The target is a HicA family toxin from a type II toxin-antitoxin system in a Cloacimonadota bacterium: MSKKEKLLKKLRNNSINASELRTLLGKCGWLKDRTKGSHEQWYCDKLRYTLATHDNDLKLYVIKDFIEFLKGE

The starting binder is a nanobody: QVQLVETGGGLVQAGGSLRLSCAASGSTSSLYSGGWFRQAPGKEREFVATITFRGGSTYYADSVKGRFTISRDNGKNMVYLQMHSLKPEDTAIYYCAAGYDINRLSESDYDYWGQGTQVTVSS

Folding the sequences together gives this model.
């Protein structure tokens, strides 16, 4: 099982943290833009994800949104 | 390149109901979410409700949970806020917002804003 597939499984099981999500986004072709102070931004086409660099926990609604968005990965 | 127009505001007595509508026009096909915020006189604008366009996933501020329902109609580029059991504390200008950020609970998460519609709840 690839690292990407392991991370997608963690996402679907609601067990992924922010560090792991950053890794997963990179493997899914999302691009990280410049970091602005305590926040960073990731992009896929027009979609954006902004997160604090110090927060390792993800809100449940964010995890659910990414499960749906990344379903075909 | 997206314009949002709110309608449905007005004066209503406490305990009453009101339905707000938000029409989106322009380059709307890639929008991620829509939401409602409100601003009472002398207060900061606050989050009310949000919905994702694709999956219909909703989230509500605690102060409105159980009384307000957000919904959307992707075929008509519309977002709705159905309000029940209205209280004088719900009096505010209600703003529709839309955007591309996966985060969707704060003002700064949204890219486009309507001009607002007044809701006044009398006791």
């Amino acid at each position: 099982m690839s690292k990407k597939e392991k991370l997608l499984k963690k996402l679907r099981n609601n067990s992924i943290n922010a560090s792991e999500l950053r890794t997963l986004l990179g493997k899914c072709g999302w691009l990280k833009d410049r970091t602005k102070g305590s926040h960073e931004q990731w992009y896929c086409d027009k979609l954006r994800y902004t997160l604090a660099t110090h927060d390792n926990d993800l809100k449940l609604y964010v995890i659910k949104d990414f499960i749906e968005f990344l379903k075909g990965e | 390149q997206v314009q949002l127009v709110e309608t449905g505001g007005g004066l209503v007595q406490a305990g009453g109901s009101l339905r707000l509508s938000c029409a989106a026009s322009g380059s709307t096909s890639s929008l991620y979410s829509g939401g409602w915020f409100r601003q009472a006189p002398g207060k900061e604008r606050e989050f009310v409700a949000t919905i994702t366009f694709r999956g219909g996933s909703t989230y509500y501020a605690d102060s409105v949970k159980g009384r307000f329902t957000i919904s959307r109609d992707n075929g008509k580029n519309m977002v709705y806020l159905q309000m029940h059991s209205l209280k004088p504390e719900d009096t505010a200008i209600y703003y529709c917002a839309a955007g591309y950020d996966i985060n969707r609970l704060s003002e700064s998460d949204y890219d486009y804003w309507g001009q607002g519609t007044q809701v006044t709840v009398s006791s």

The site spans a target strand (L47 to T50), a helical face carrying Y61, D65 and F66, and the loop residues W30 and K46. The nanobody meets it mainly through CDR3, with Y32 from CDR1 and Y59 from CDR2 alongside. Residues are numbered sequentially along each chain, not by an antibody scheme.

Every structure and every change in binding described here is computed, not measured. Each mutant carries one swap and is compared with the parent, the best design up to that point.

What does Y100W do? The binder's Y100 rests against the target's K46, and its backbone hydrogen-bonds to the backbone of R48.

Prediction: The mutant is expected to bind about as well as the parent, which stays. Tryptophan keeps both interactions and also reaches L47. The backbone bond needs no particular ring, and the extra surface seems to add little.

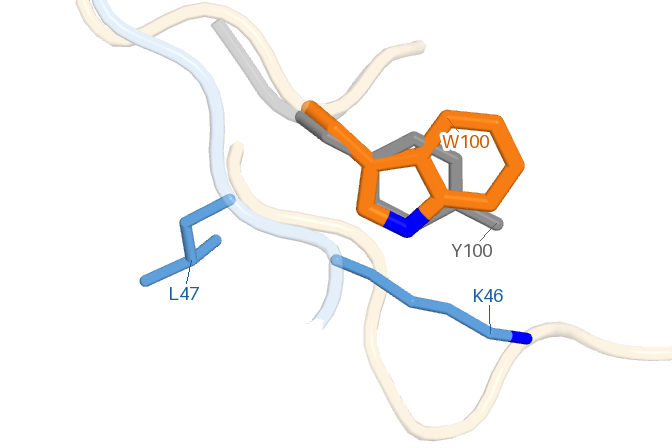
Y100W beside K46 and L47, with the old side chain in gray, the new one in orange and target residues in blue. Only one of the repeated predictions is pictured each time, with dashes for its possible hydrogen bonds; the discussion ignores those that don't recur across predictions.

How does L105N fare? The binder's L105, in CDR3, lies against the ring of the target's Y61.

Prediction: This is a poorer predicted binder. Asparagine still touches Y61 and even hydrogen-bonds to it, but that probably does not repay the loss of a greasy side chain covering an aromatic ring.

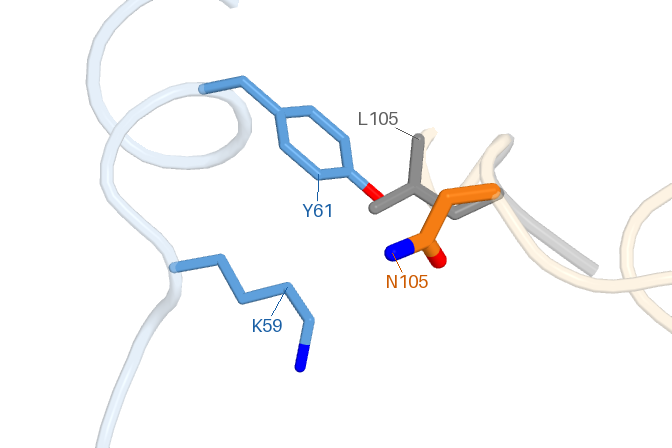
L105N with the target's K59 and Y61.

What happens with Y32R? The binder's Y32 sits against the target's L47 and D65 and hydrogen-bonds to D65.

Prediction: The mutant is expected to be a weaker binder. Arginine touches the same residues and forms a salt bridge with D65. Elsewhere, the binder's S30 settles against K46, while its I102 loses the target's W30. A rigid ring may support this corner of the interface better than a flexible, charged chain does.

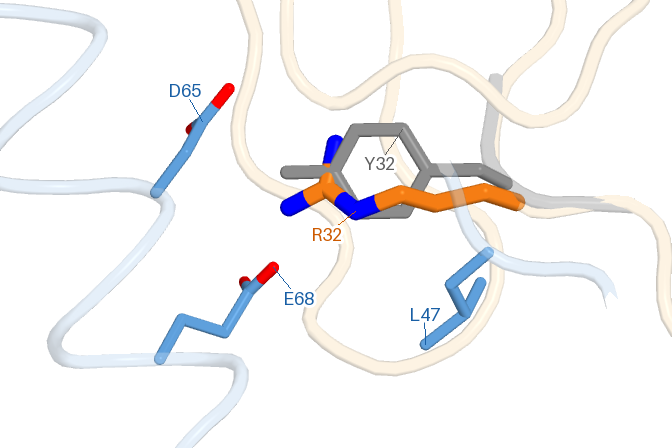
Y32R with the target's L47, D65 and E68.

What about L105K, which sets a long, positively charged side chain where leucine meets the target's Y61?

Prediction: It is a poorer predicted binder than the parent. Lysine still leans on Y61 but finds no acidic partner. Its slender chain is likely a less effective cover for the ring than branched leucine.

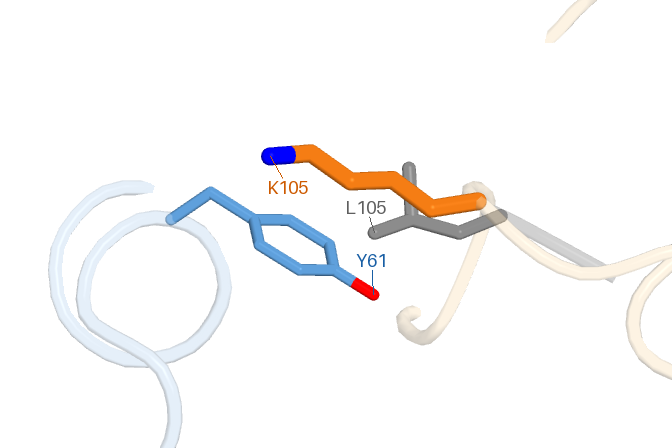
L105K next to the target's Y61.

How does N103V change things? The binder's N103 lies against the target's Y49 and hydrogen-bonds to the backbone of T50.

Prediction: Valine makes a far poorer predicted binder. It keeps Y49 and picks up the target's V62, but the bond to T50 is gone. That may leave a backbone polar group covered without a partner, and valine's branching close to the main chain may also strain the loop.

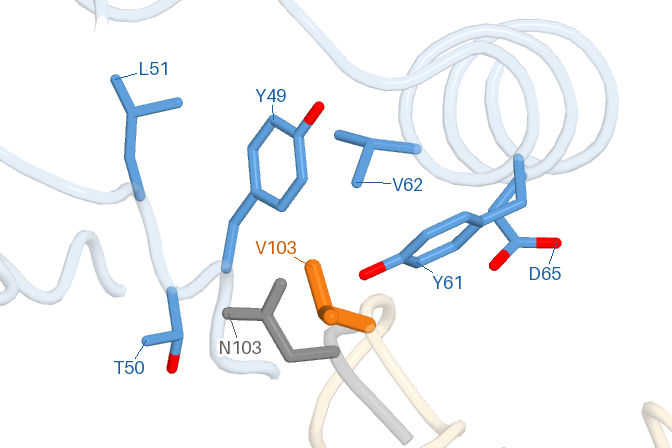
N103V among the target's Y49, T50, L51, Y61, V62 and D65.

What comes of L105Q, trading the leucine on the target's Y61 for a neutral amide longer than asparagine?

Prediction: The mutant is expected to be a weaker binder. Glutamine stays in contact with Y61, as asparagine and lysine do. Together they suggest that touching the ring is not enough, and that the side chain should be nonpolar.

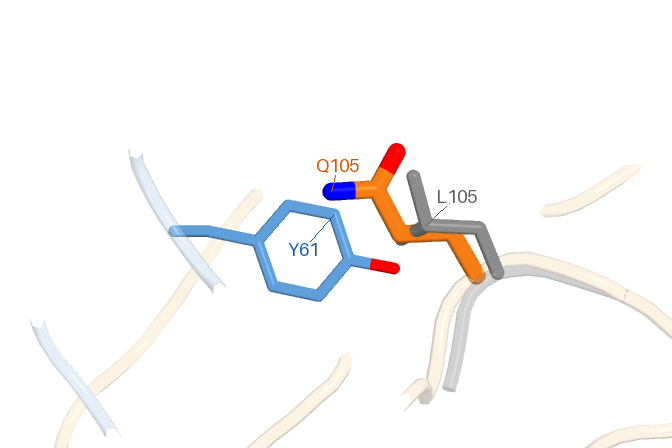
L105Q beside the target's Y61.

What is the effect of S30A? The binder's S30, in CDR1, only grazes the target's K46 and L47.

Prediction: Predicted binding is essentially unchanged, and the swap is not kept. Alanine nestles against K46, but a small contact at the rim probably counts for little, and the serine hydroxyl had no bond with the target to lose.

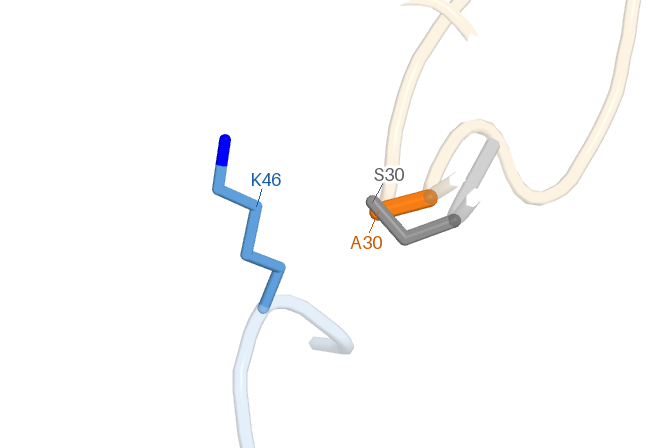
S30A near the target's K46.

What does L105W do, putting a large aromatic side chain in place of the leucine that rests on the target's Y61?

Prediction: This one is expected to be a much weaker binder. The nanobody shifts on the target, and tryptophan leaves Y61 to touch and hydrogen-bond to D65. The binder's Y32 gives up D65 and meets F69, its R104 no longer lies on Y61, and its R54 reaches the target's G72. The indole seems too bulky for the original arrangement, so being hydrophobic is not sufficient either.

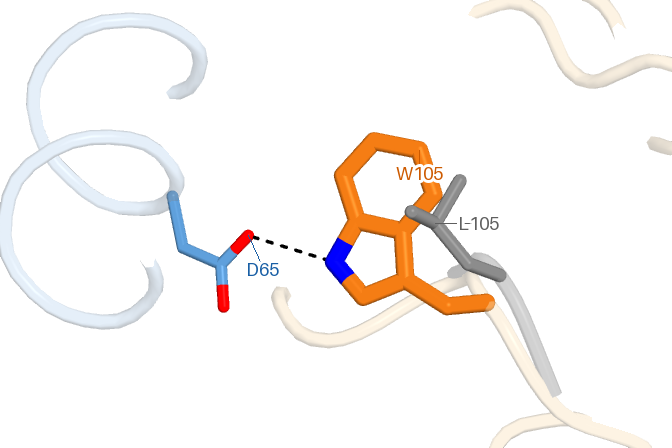
L105W with the target's D65, the old binder overlaid on the new pose.

How does N103L compare? It replaces the asparagine that touches the target's Y49 and bonds to the T50 backbone with a nonpolar side chain of similar shape.

Prediction: It is a poorer predicted binder, though the drop is smaller than with valine. Leucine fits against Y49 and T50 but cannot make the hydrogen bond. Its shape may be easier to accommodate than valine's, while still leaving the target's backbone unsatisfied.

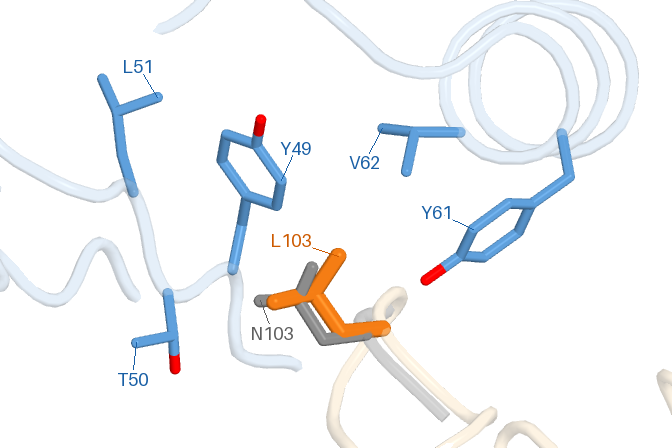
N103L with the target's Y49, T50, L51, Y61 and V62.

Where does R104N lead? The binder's R104 lies along the target's Y61 and forms a salt bridge with D65.

Prediction: The mutant is expected to be a weaker binder. Asparagine offers only a hydrogen bond to Y61, and the binder's Y32 also stops packing against D65. Arginine probably suits this spot because it is long enough to cover the ring and still bring a positive charge to the acid.

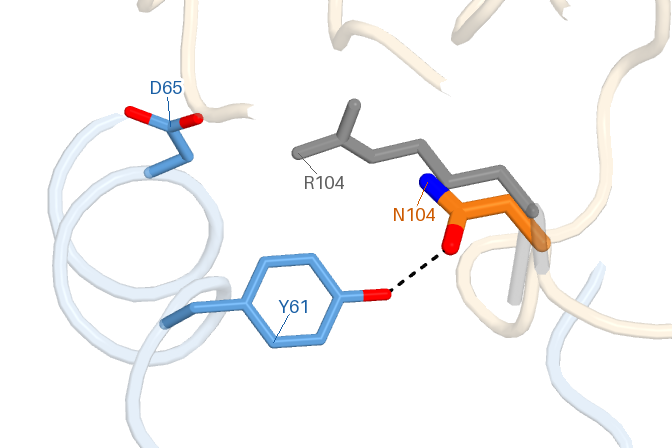
R104N with the target's Y61 and D65.

What happens with D101S? The binder's D101 sits against the target's R48, forms a salt bridge with it, and hydrogen-bonds to T50, including its backbone.

Prediction: The mutant is a better predicted binder and becomes the new parent. Serine keeps only the packing against R48, while the binder's N103 now also rests on T50. The contacts do not readily explain the gain. Possibly, stripping water from the aspartate costs more than its bonds return, or the smaller residue lets the loop sit closer.

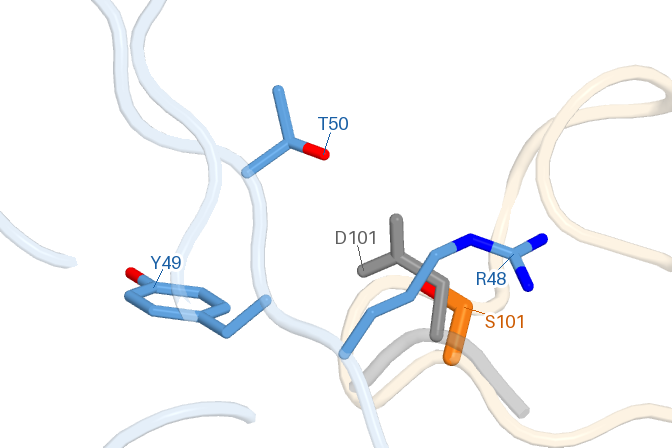
D101S with the target's R48, Y49 and T50.

What does Y100F do to this parent? Here the binder's Y100 touches the target's K46 and L47 and pairs backbones with R48.

Prediction: The two are expected to bind about equally, so tyrosine stays. Phenylalanine holds on to K46 and the backbone bond, though not L47. The hydroxyl appears to contribute little.

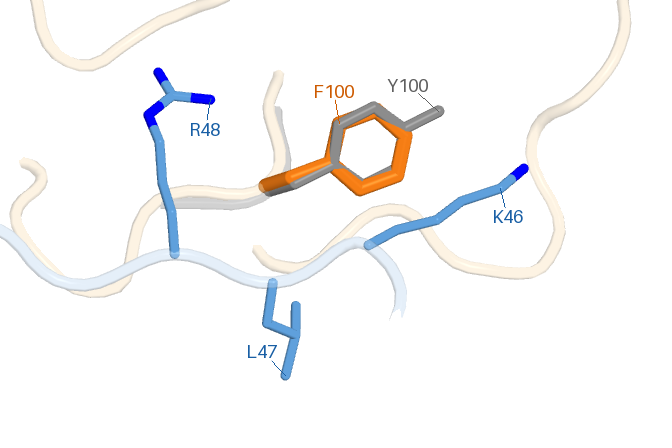
Y100F with the target's K46, L47 and R48.

How does N103D fare, keeping the shape but adding a negative charge? The binder's N103 now touches the target's Y49 and T50 and bonds to the T50 backbone.

Prediction: Aspartate gives a far poorer predicted binder. It keeps Y49, still bonds to the T50 backbone and adds a hydrogen bond to Y61. However, the packing on T50 goes, as does a bond from the binder's R104 backbone to Y61. Burying a charge here is probably costly. Taken with valine and leucine, this suggests the position needs a side chain that is both polar and neutral.

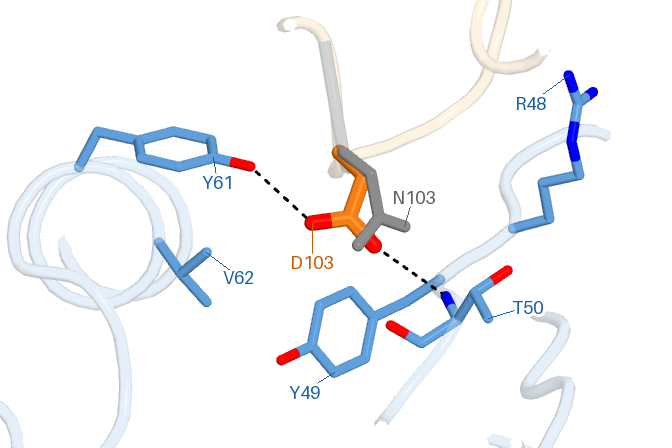
N103D among the target's R48, Y49, T50, Y61 and V62.

What about I102F? The binder's I102 points into a pocket lined by the target's W30, Y49 and F66, while its backbone pairs with that of R48.

Prediction: This mutant is expected to be a stronger binder, and it takes over as the parent, with D101S retained. Phenylalanine keeps all those interactions and extends to L47, D65 and F69. The flat ring likely fills space that isoleucine leaves empty in this largely aromatic pocket.

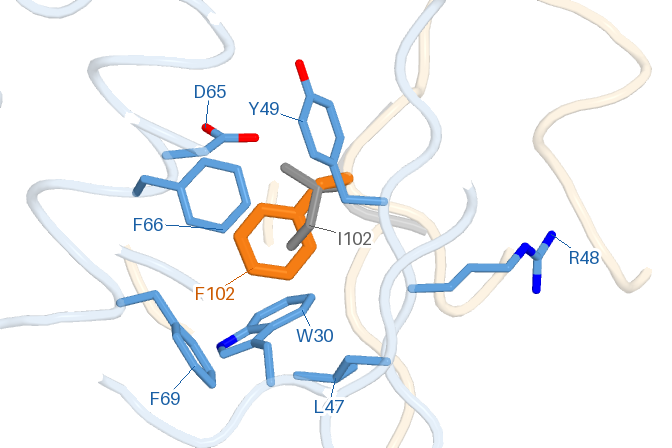
I102F with the target's W30, L47, R48, Y49, D65, F66 and F69.

What follows from F102W? The binder's F102 touches the target's W30, L47, Y49, D65, F66 and F69, and pairs backbones with R48.

Prediction: Tryptophan makes a much poorer predicted binder. It keeps the aromatic neighbors and the backbone bond and reaches the target's L25, but loses L47 and D65. The binder's R54 gains G72, while its Y59 leaves Y61, its Y100 leaves L47, and its R104 backbone no longer bonds to Y61. The larger ring seems to overfill the pocket and pry nearby contacts apart.

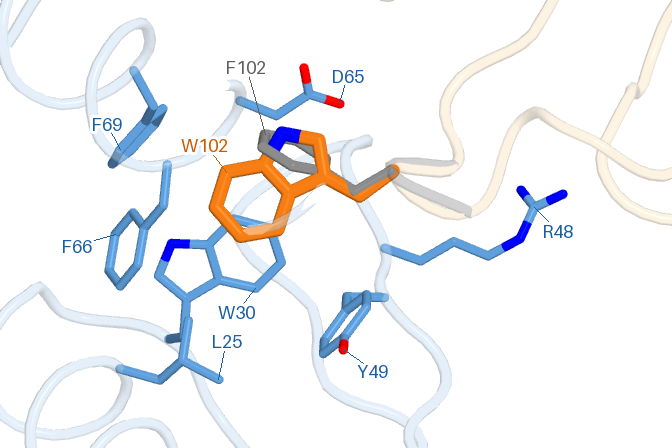
F102W with the target's L25, W30, R48, Y49, D65, F66 and F69.

What is the effect of D111G? The binder's D111, late in CDR3, forms a salt bridge with the target's R48.

Prediction: Expected binding hardly moves, and the parent stays. Glycine makes no lasting contact with the target. The binder's S101 and the backbone of its D109 also let go of R48, and its Y100 loses L47. These contacts may be exposed enough for water to replace them cheaply.

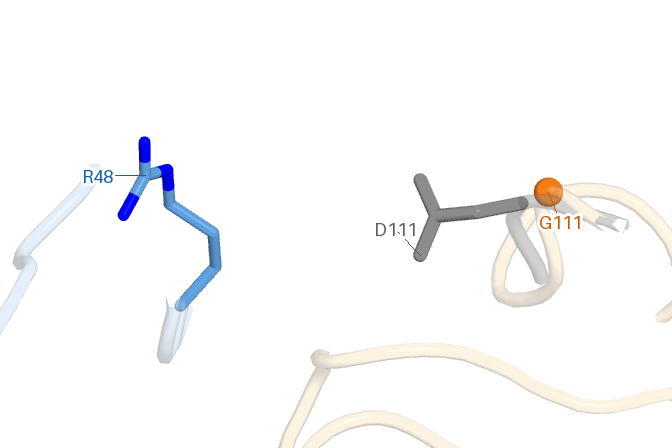
D111G near the target's R48.

How does Y100F behave with both S101 and F102 in place? The binder's Y100 again touches the target's K46 and L47 and pairs backbones with R48.

Prediction: The mutant is expected to bind about as well as the parent and is not carried forward. Phenylalanine preserves all these contacts, which again suggests that the hydroxyl is dispensable.

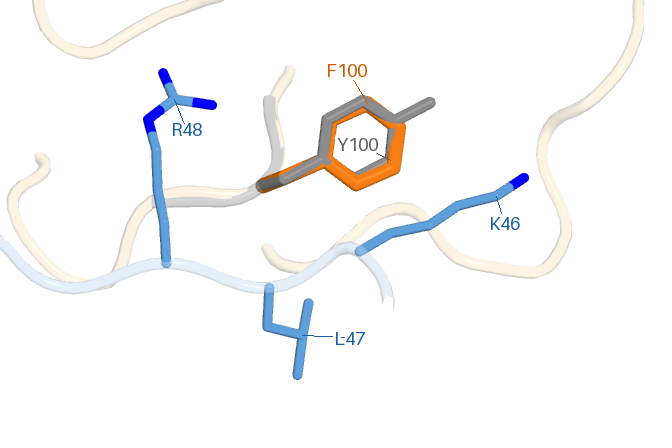
Y100F in the D101S/I102F parent, with the target's K46, L47 and R48.

The best design overall is D101S/I102F, a far better predicted binder than the starting nanobody, with a confidently modelled interface.

Its sequence is: QVQLVETGGGLVQAGGSLRLSCAASGSTSSLYSGGWFRQAPGKEREFVATITFRGGSTYYADSVKGRFTISRDNGKNMVYLQMHSLKPEDTAIYYCAAGYSFNRLSESDYDYWGQGTQVTVSS

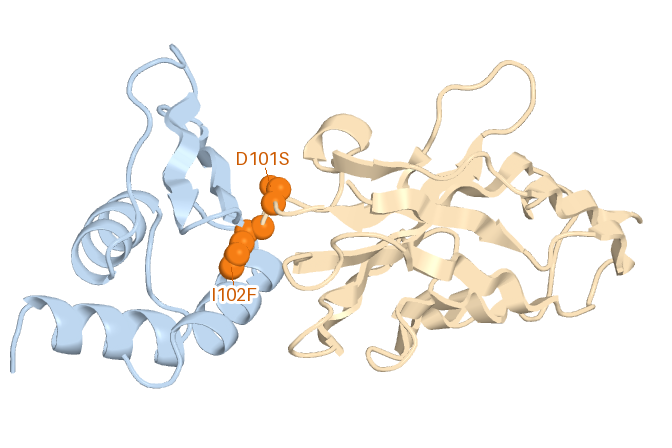
The final complex, with the target in pale blue, the binder in pale orange and the side chains that differ from the start as orange spheres.

For this target, the predictions favor a CDR3 that pairs its backbone with the target's R48 at binder positions 100 and 102, and puts a phenylalanine at 102 into the pocket around W30, Y49, F66 and F69. Isoleucine appears too small there and tryptophan too large. They prefer serine to aspartate at 101, and a neutral asparagine at 103 to bond with the T50 backbone.

On the target's helix, they favor binder residues L105 against Y61, R104 spanning Y61 and D65, and Y32 over L47 and D65. Position 100 accepts any of the aromatics tried, and the swaps at 30 and 111 make little predicted difference. The things to avoid are nonpolar or acidic residues at 103, polar or bulky ones at 105, a short amide at 104 and arginine at 32. Throughout, fit appears to matter more than an added hydrogen bond or salt bridge.